A tyrosine on an exposed helix lies at the heart of this site on the target, a bacterial transcriptional repressor. It offers a binder an aromatic surface in a neighborhood rich in charged side chains.

Target sequence: MKGRKGLLEILREKGYRLTPQRMIVVEAIEASDDHISAEEICDKARAKYPYINMSTVYRTLELLVEQGLVTETDLGGGRSLYHPTMKAQHHHLVCRKCAKVKDIDASVFQRLKDELRSQYGFDADLEHIGIFGTCEDCHD

Starting minibinder, 68 residues: SDIFDFVRDIMDEYPGDAELQATLKALLKRLRRLKAMGLSEEEMKRIEQVAYQESLKAMRRAKRRARQ

Computed backbone of the complex, before any changes:
């Protein structure tokens, strides 16, 4: 993560205009640990530039998703989480009761990928998987 | 407001896409009705979040249609 080419540098190389607002939004995405909602991005960005609005956040996110630089996880109900695509290939356990999200290592799914190829002849692109269930705290 | 301008800008980007135009016109009409109901700030925030996502999904569909 640190020391590699950042999202701002990549966007500059691709020729995109980097307004101060867009730069702050991208920085908020990069500063997040793993996953972040558009609302959280806006809250973090407003700490530096109070006039950032949701339109700026969503337009920036759409640009990044379109360029393959950010991955979107659709949680349903009008909510999505975002993370830099190159930062981690993480998969998610999502609790249906409390909406808590737990990241799991992509290696957890390596056997699944191998089995899909060997038994079904299917080369799965398991880039980002959300598995819904009930977390330990919400059992029974 | 901000969500209305966002939706209209997408409509302006794809003026010849009838499906997108119909979808987003219905969304704008629904947003105006809901805004007139005097809902709480929290309720309107959630409605706007849903509207942002709906409009982006419609735009993605229009982009796919334009490529084919």
């Amino acid at each position: 993560m640190k020391g590699r080419k950042g999202l701002l540098e990549i966007l500059r190389e691709k020729g995109y205009r980097l307004t101060p607002q867009r730069m702050i939004v991208v920085e908020a995405i990069e500063a997040s640990d793993d996953h972040i909602s558009a609302e959280e991005i806006c809250d973090k960005a407003r700490a530096k530039y109070p006039y950032i609005n949701m339109s700026t956040v969503y337009r920036t996110l759409e640009l990044l998703v379109e360029q393959g630089l950010v991955t979107e996880t659709d949680l349903g109900g009008g909510r999505s989480l975002y993370h830099p695509t190159m930062k981690a290939q993480h998969h998610h356990l999502v609790c249906r009761k409390c909406a808590k999200v737990k990241d799991i290592d992509a290696s957890v799914f390596q056997r699944l990928k191998d089995e899909l190829r060997s038994q079904y002849g299917f080369d799965a692109d398991l880039e980002h998987i959300g598995i819904f269930g009930t977390c330990e705290d919400c059992h029974d | 407001s901000d969500i209305f301008d966002f939706v209209r800008d997408i409509m302006d980007e794809y003026p010849g896409d009838a499906e997108l135009q119909a979808t987003l016109k219905a969304l704008l009409k629904r947003l105006r009705r809901l805004k007139a109901m005097g809902l709480s700030e929290e309720e309107m925030k959630r409605i706007e979040q849903v509207a942002y996502q709906e409009s982006l999904k419609a735009m993605r569909r229009a982009k796919r249609r334009a490529r084919q």

All structures and binding outcomes described here are computed predictions, with no experimental measurements behind them.

The binder approaches that tyrosine, target Y58, with two helices. Helix 1 meets the target between N53 and R59, while helix 3 crosses Y58 and reaches the target's acidic E39, E62, E66, E72 and D74. Each variant is built on the working design, the best so far, and compared with it.

## Variant 1: D2E and R60G

Binder D2, in helix 1, rests against target N53 and hydrogen-bonds to target S55. Binder R60, in helix 3, forms salt bridges with target E62 and E72. The predicted affinity conferred by D2E and R60G falls far below that of the working design. No reliable complex emerges. Glycine cannot form those bridges and glutamate may overreach the aspartate's site, but the two effects cannot be separated.

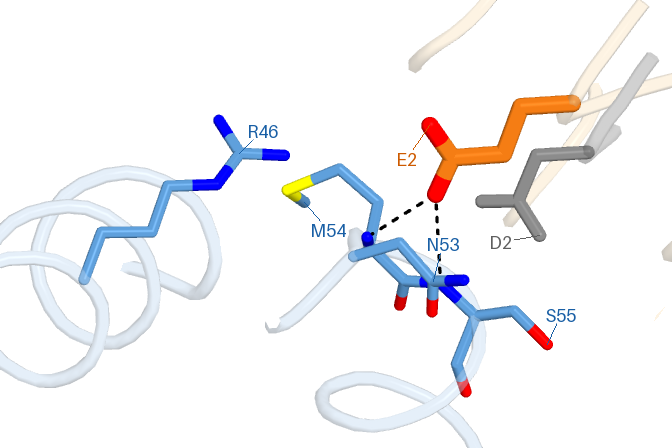
D2E beside target N53, M54 and S55, with the old side chain gray, the new one orange and target residues blue. These views use one predicted model apiece and draw its polar contacts as dashes; the text counts only contacts that most of the models share.

## Variant 2: D9V and I10K

In helix 1, binder D9 and I10 only graze target R59. Carrying D9V and I10K, the modelled complex appears far less stable. Its geometry is uncertain, though removing an acid and adding a lysine near the target's arginine could create repulsion.

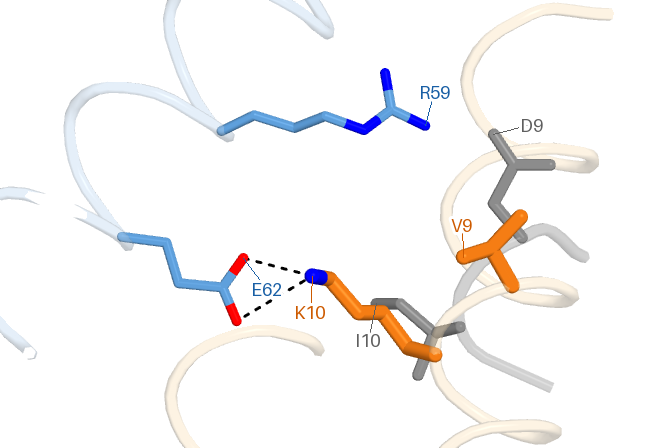
I10K and D9V near target R59 and E62.

## Variant 3: D9P and L56R

Binder D9 lies at the fringe of target R59, and L56 in helix 3 sits against target Y58 and E62. Per the model, D9P with L56R probably lowers affinity. Binder R56 still touches Y58, bridges to target E62 and E72, and hydrogen-bonds to target Y82; binder D5 gains a backbone hydrogen bond to target R59. These added contacts do not explain the loss, which may reflect proline straining helix 1 or the cost of burying a charge.

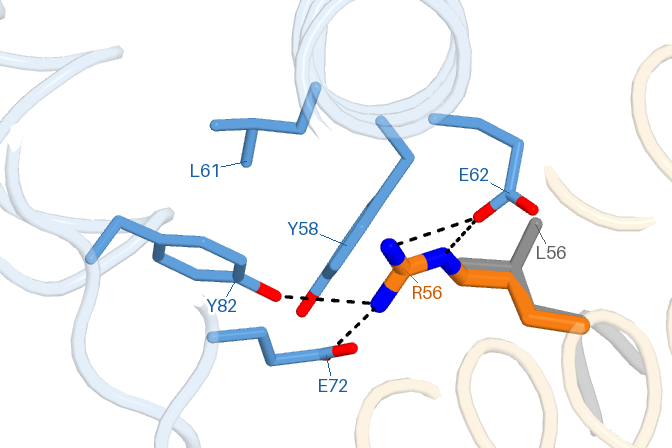
L56R among target Y58, E62, E72 and Y82.

## Variant 4: Y52F and K63R

In helix 3, binder Y52 covers target M54, S55 and Y58 and hydrogen-bonds to S55, while binder K63 pairs with target E66. Y52F with K63R yields a gain in predicted affinity and becomes the working design.

F52 keeps the ring's packing without the hydroxyl, and R63 reaches both target E62 and E66. Elsewhere, binder D2 gains hydrogen bonds to target N53 and the M54 backbone, and binder R67 pairs with target E66. Phenylalanine may be easier to bury, and arginine's broad charged group suits neighboring acids; either mutation could be responsible.

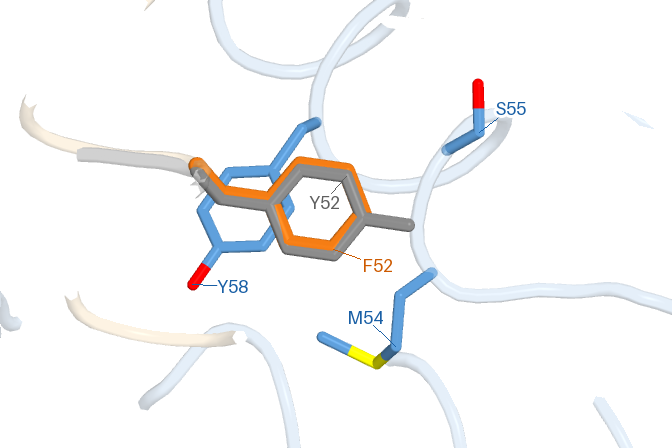
Y52F against target M54, S55 and Y58.

## Variant 5: R46Q, Q49M, F52S and L56F

Along helix 3, binder R46 sits near the like-charged target R79, binder Q49 hydrogen-bonds to target E39, and binder F52 and L56 both contact target Y58. The four mutations are predicted to impair binding severely. The binder cannot be placed with confidence. Trading the ring at 52 for a small polar serine is a plausible cause, as is crowding at 56.

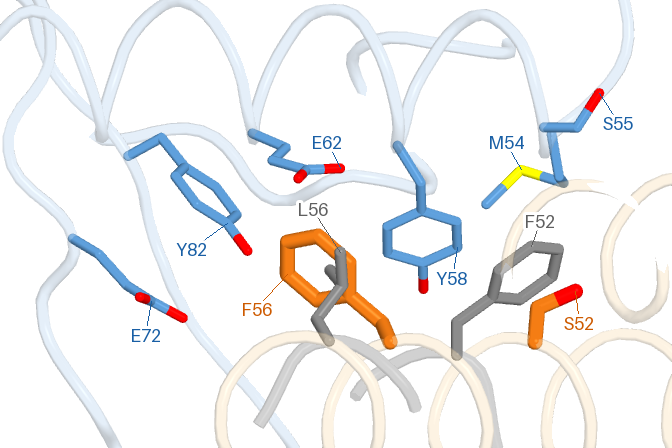
F52S and L56F with target M54, S55, Y58 and E62.

## Variant 6: D2H and D5K

Binder D2 hydrogen-bonds to target N53 and the backbone of target M54 and S55; its helix 1 neighbor D5 has no lasting contact. D2H with D5K counts as a heavy loser in predicted binding. H2 still touches target N53 and makes a backbone hydrogen bond to target S55, but the aspartate's network is gone, and K5 finds no partner. A carboxylate probably suits these backbone amides much better than histidine does.

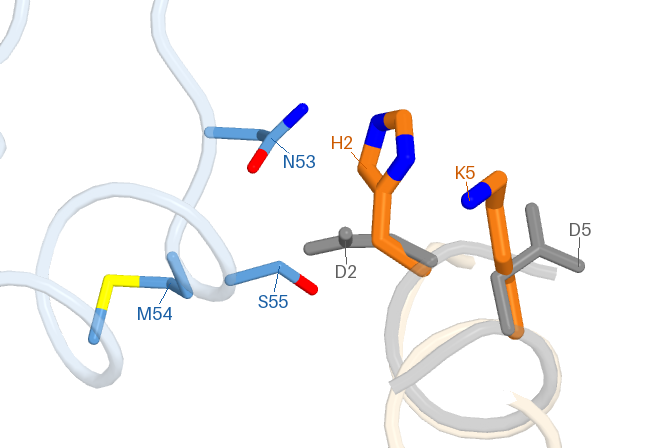
D2H and D5K with target N53, M54 and S55.

## Variant 7: R46F, F52S, Q53E and K57R

In helix 3, binder R46 is near target R79 and binder F52 covers target Y58. Binder Q53 touches target G78 and hydrogen-bonds to Y82, while binder K57 pairs with target D74. The computed affinity with these mutations trails that of the working design by a wide margin. No dependable binding mode is found. Loss of the ring is again a suspect, along with a new acid facing a largely acidic surface.

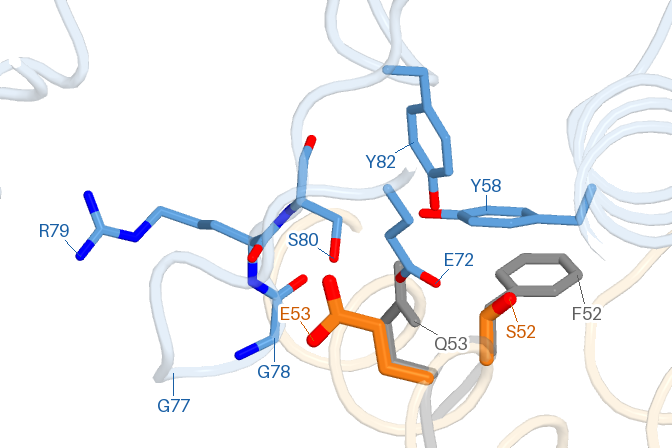
Q53E and F52S, overlaid on the earlier design's pose, near target Y58, G78 and Y82.

## Variant 8: F52T and L56T

Binder F52 and L56 together span target M54, S55, Y58 and E62. With threonine at both positions, the complex is predicted to be far less stable. Its contacts cannot be assigned. Threonine is small, polar and a poor helix former, so the pair probably dismantles the hydrophobic center of the interface.

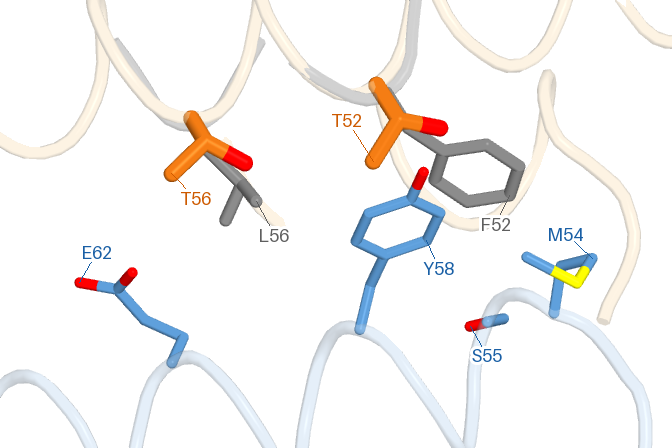
F52T and L56T, superimposed on the earlier pose, with target M54, S55, Y58 and E62.

## Variant 9: D2S, K45R, Q53E and L56K

Binder D2 holds the target backbone, and K45 in helix 3 brushes target E39. Binder Q53 and L56 meet target Y82 and Y58, respectively. According to the model, this set probably lowers affinity sharply. No convincing arrangement results. The losses of the carboxylate at 2 and the leucine at 56 are both credible causes.

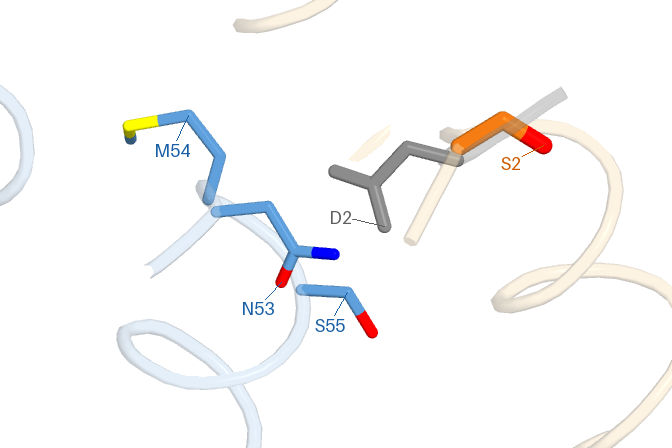
D2S, placed on the earlier pose, beside target N53, M54 and S55.

## Variant 10: D2L and K45R

Binder D2 bonds to target N53, M54 and S55, whereas binder K45 scarcely reaches target E39. D2L with K45R brings a large loss of predicted affinity. The binder's placement is unresolved. Leucine's side chain cannot hydrogen-bond, making it a likelier cause than the conservative K45R.

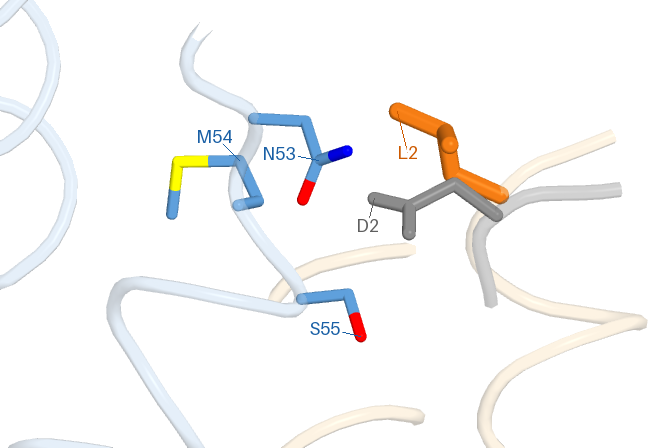
D2L next to target N53, M54 and S55.

## Variant 11: F52Y and Q53I

Binder F52 lies on target M54, S55 and Y58, and binder Q53 contacts target G78 and Y82. F52Y with Q53I is expected to impair binding. Y52 keeps the same packing partners. I53 touches target Y58 and G78 but cannot hydrogen-bond to Y82, and binder D2 loses its bond to target N53. The restored hydroxyl or the branched isoleucine may shift the fit.

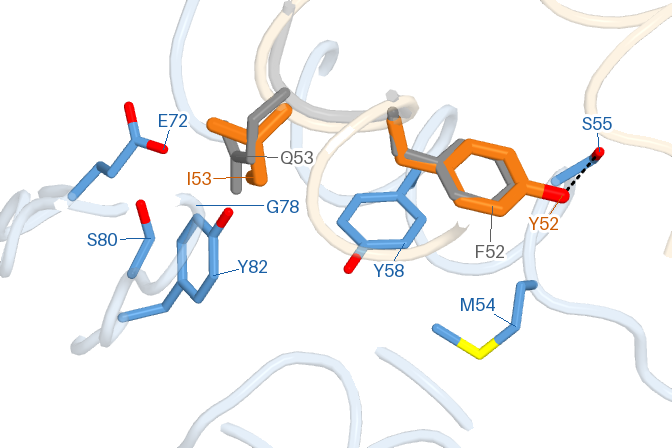
Q53I and F52Y with target M54, Y58, G78 and Y82.

## Variant 12: R60H and R67Y

Toward the end of helix 3, binder R60 bridges to target E62 and E72, and binder R67 to target E66. R60H with R67Y is a decisive loser in modelled binding. No trustworthy complex is obtained. Histidine and tyrosine are mostly uncharged, so they probably leave this acidic patch poorly matched.

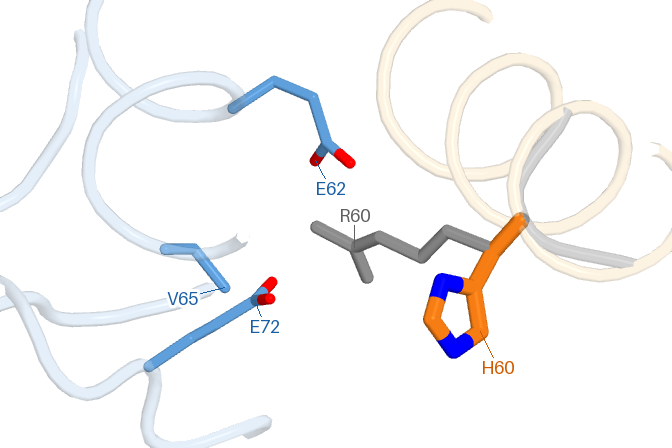
R60H, overlaid on the earlier pose, near target E62, V65 and E72.

## Variant 13: F4M and Q49R

Binder F4 in helix 1 makes no persistent target contact, while binder Q49 hydrogen-bonds to target E39. The predicted affinity conferred by F4M and Q49R exceeds that of the working design, and both are carried forward. R49 forms a salt bridge with target E39 and lies along the target loop at G78 and R79, while M4 stays out of the interface. Arginine's charge and reach are the likelier explanation, although neither mutation is tested alone.

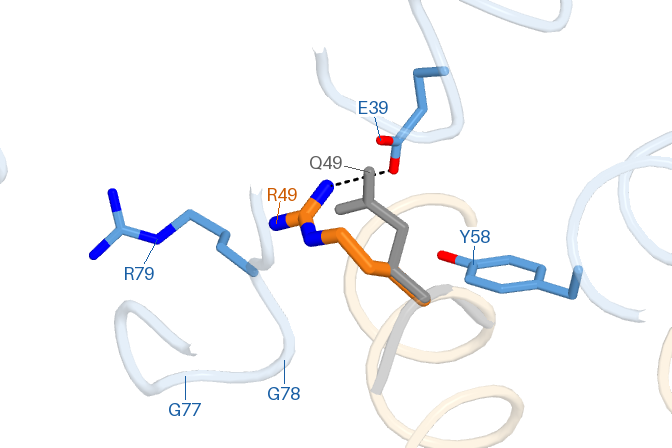
Q49R with target E39, G78 and R79.

## Variant 14: D5G, E41P, Q53G and M59K

Binder D5 and E41 have no regular target partners. In helix 3, binder Q53 meets target G78 and Y82, and binder M59 leans on target E62. With all four mutations, the computed complex appears far less stable. It has no well-defined geometry. A proline and a glycine in helix 3 may weaken the scaffold that presents most of the interface.

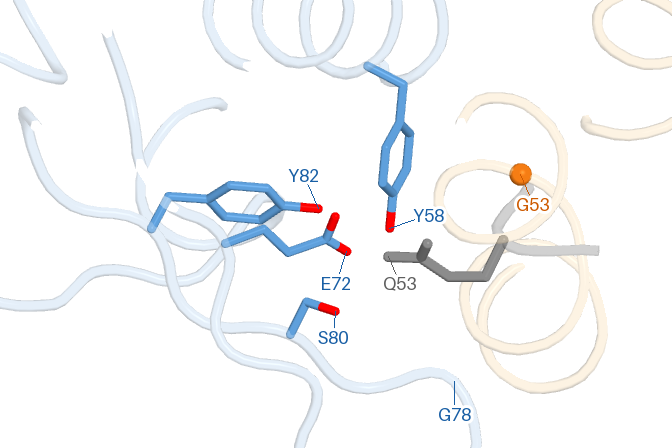
Q53G, set on the earlier pose, near target Y58, G78 and Y82.

## Variant 15: V50L and R67W

Binder V50 in helix 3 skims target G77 and G78, and binder R67 pairs with target E66. The model suggests that V50L with R67W lowers affinity. L50 touches the loop just as lightly, and W67 makes no sustained contact. The lost salt bridge, or the positive charge behind it, may account for the decline.

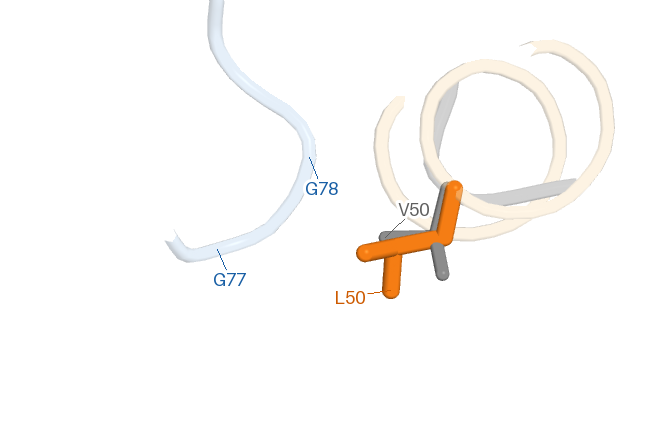
V50L beside target G77 and G78.

## Variant 16: Q53A and S55A

Binder Q53 touches target G78 and hydrogen-bonds to target Y82; the binder's own S55, also in helix 3, has no stable contact. Q53A with S55A gives approximate parity in predicted affinity, and the working design is unchanged. A53 keeps the contact with G78 but loses the hydrogen bond. That bond seems dispensable, unless alanine's preference for helices offsets its loss.

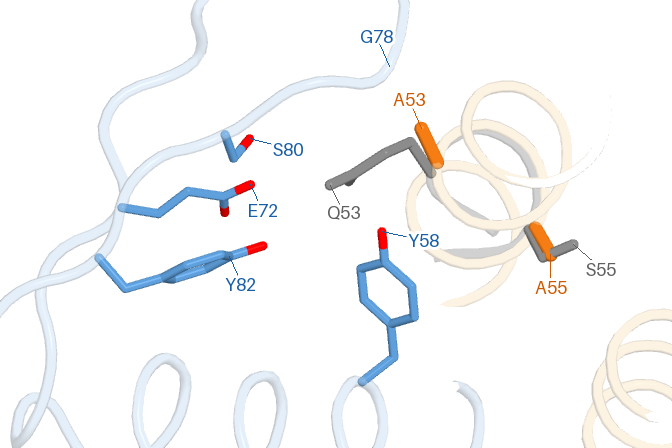
Binder mutations Q53A and S55A with target Y58, G78 and Y82.

## Variant 17: F6Y, R49Y, F52I and R63V

Binder F6 in helix 1 lies against target S55, Y58 and R59, sharing the first two with binder F52. Binder R49 pairs with target E39, and binder R63 with target E62 and E66. These mutations are predicted to impair binding greatly. No secure placement is found. Removing two arginines while altering both aromatic positions probably harms charge pairing and packing together.

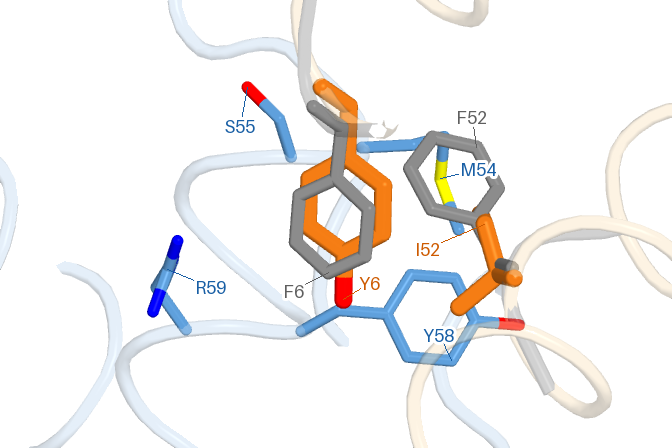
F6Y and F52I, superimposed on the earlier pose, with target M54, S55, Y58 and R59.

## Variant 18: D5G, E13D, A22R and M37Q

Binder E13 in helix 1 forms a salt bridge with target R59. Binder D5, like A22 and M37 in helix 2, has no consistent target contact. This combination is a winner in predicted binding and becomes the working design.

None of the new residues steadily touches the target. Binder D9 takes over the bridge to target R59, and binder D2 gains a backbone hydrogen bond to target S55. Helix 1 may settle differently, but the contacts do not reveal which mutation helps.

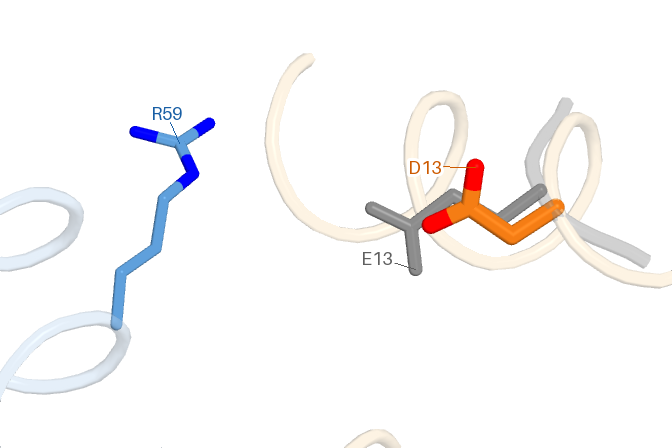
E13D and target R59.

## What the target wants

Variant 18 is the best design overall and is predicted to bind far better than the start. It carries F4M, D5G, E13D, A22R, M37Q, Q49R, Y52F and K63R.

Final sequence: SDIMGFVRDIMDDYPGDAELQRTLKALLKRLRRLKAQGLSEEEMKRIERVAFQESLKAMRRARRRARQ

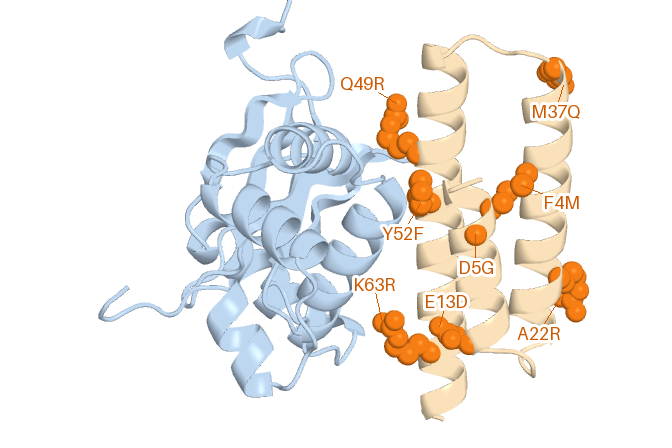
The final complex, with the target pale blue, the binder pale orange and side chains that differ from the start as orange spheres.

The predictions favor a hydrophobic center around target Y58, with aromatic rings at binder positions 6 and 52 and leucine at 56. In helix 1, they favor aspartate at 2 to hydrogen-bond with target N53, M54 and S55, and an acid within reach of target R59. Along helix 3 they favor long, positive side chains: binder R49 for target E39, K57 for target D74, R60 for target E62 and E72, and R63 for target E62 and E66. Binder M59 and Q53 add packing, though alanine appears tolerable at 53.

The predictions disfavor replacing binder D2, putting small or polar residues at 52 and 56, removing the arginines that face the target's acids, and introducing proline into the contacting helices. Because every variant combines mutations, these preferences are best supported where a pattern recurs, as at positions 2, 52 and 56.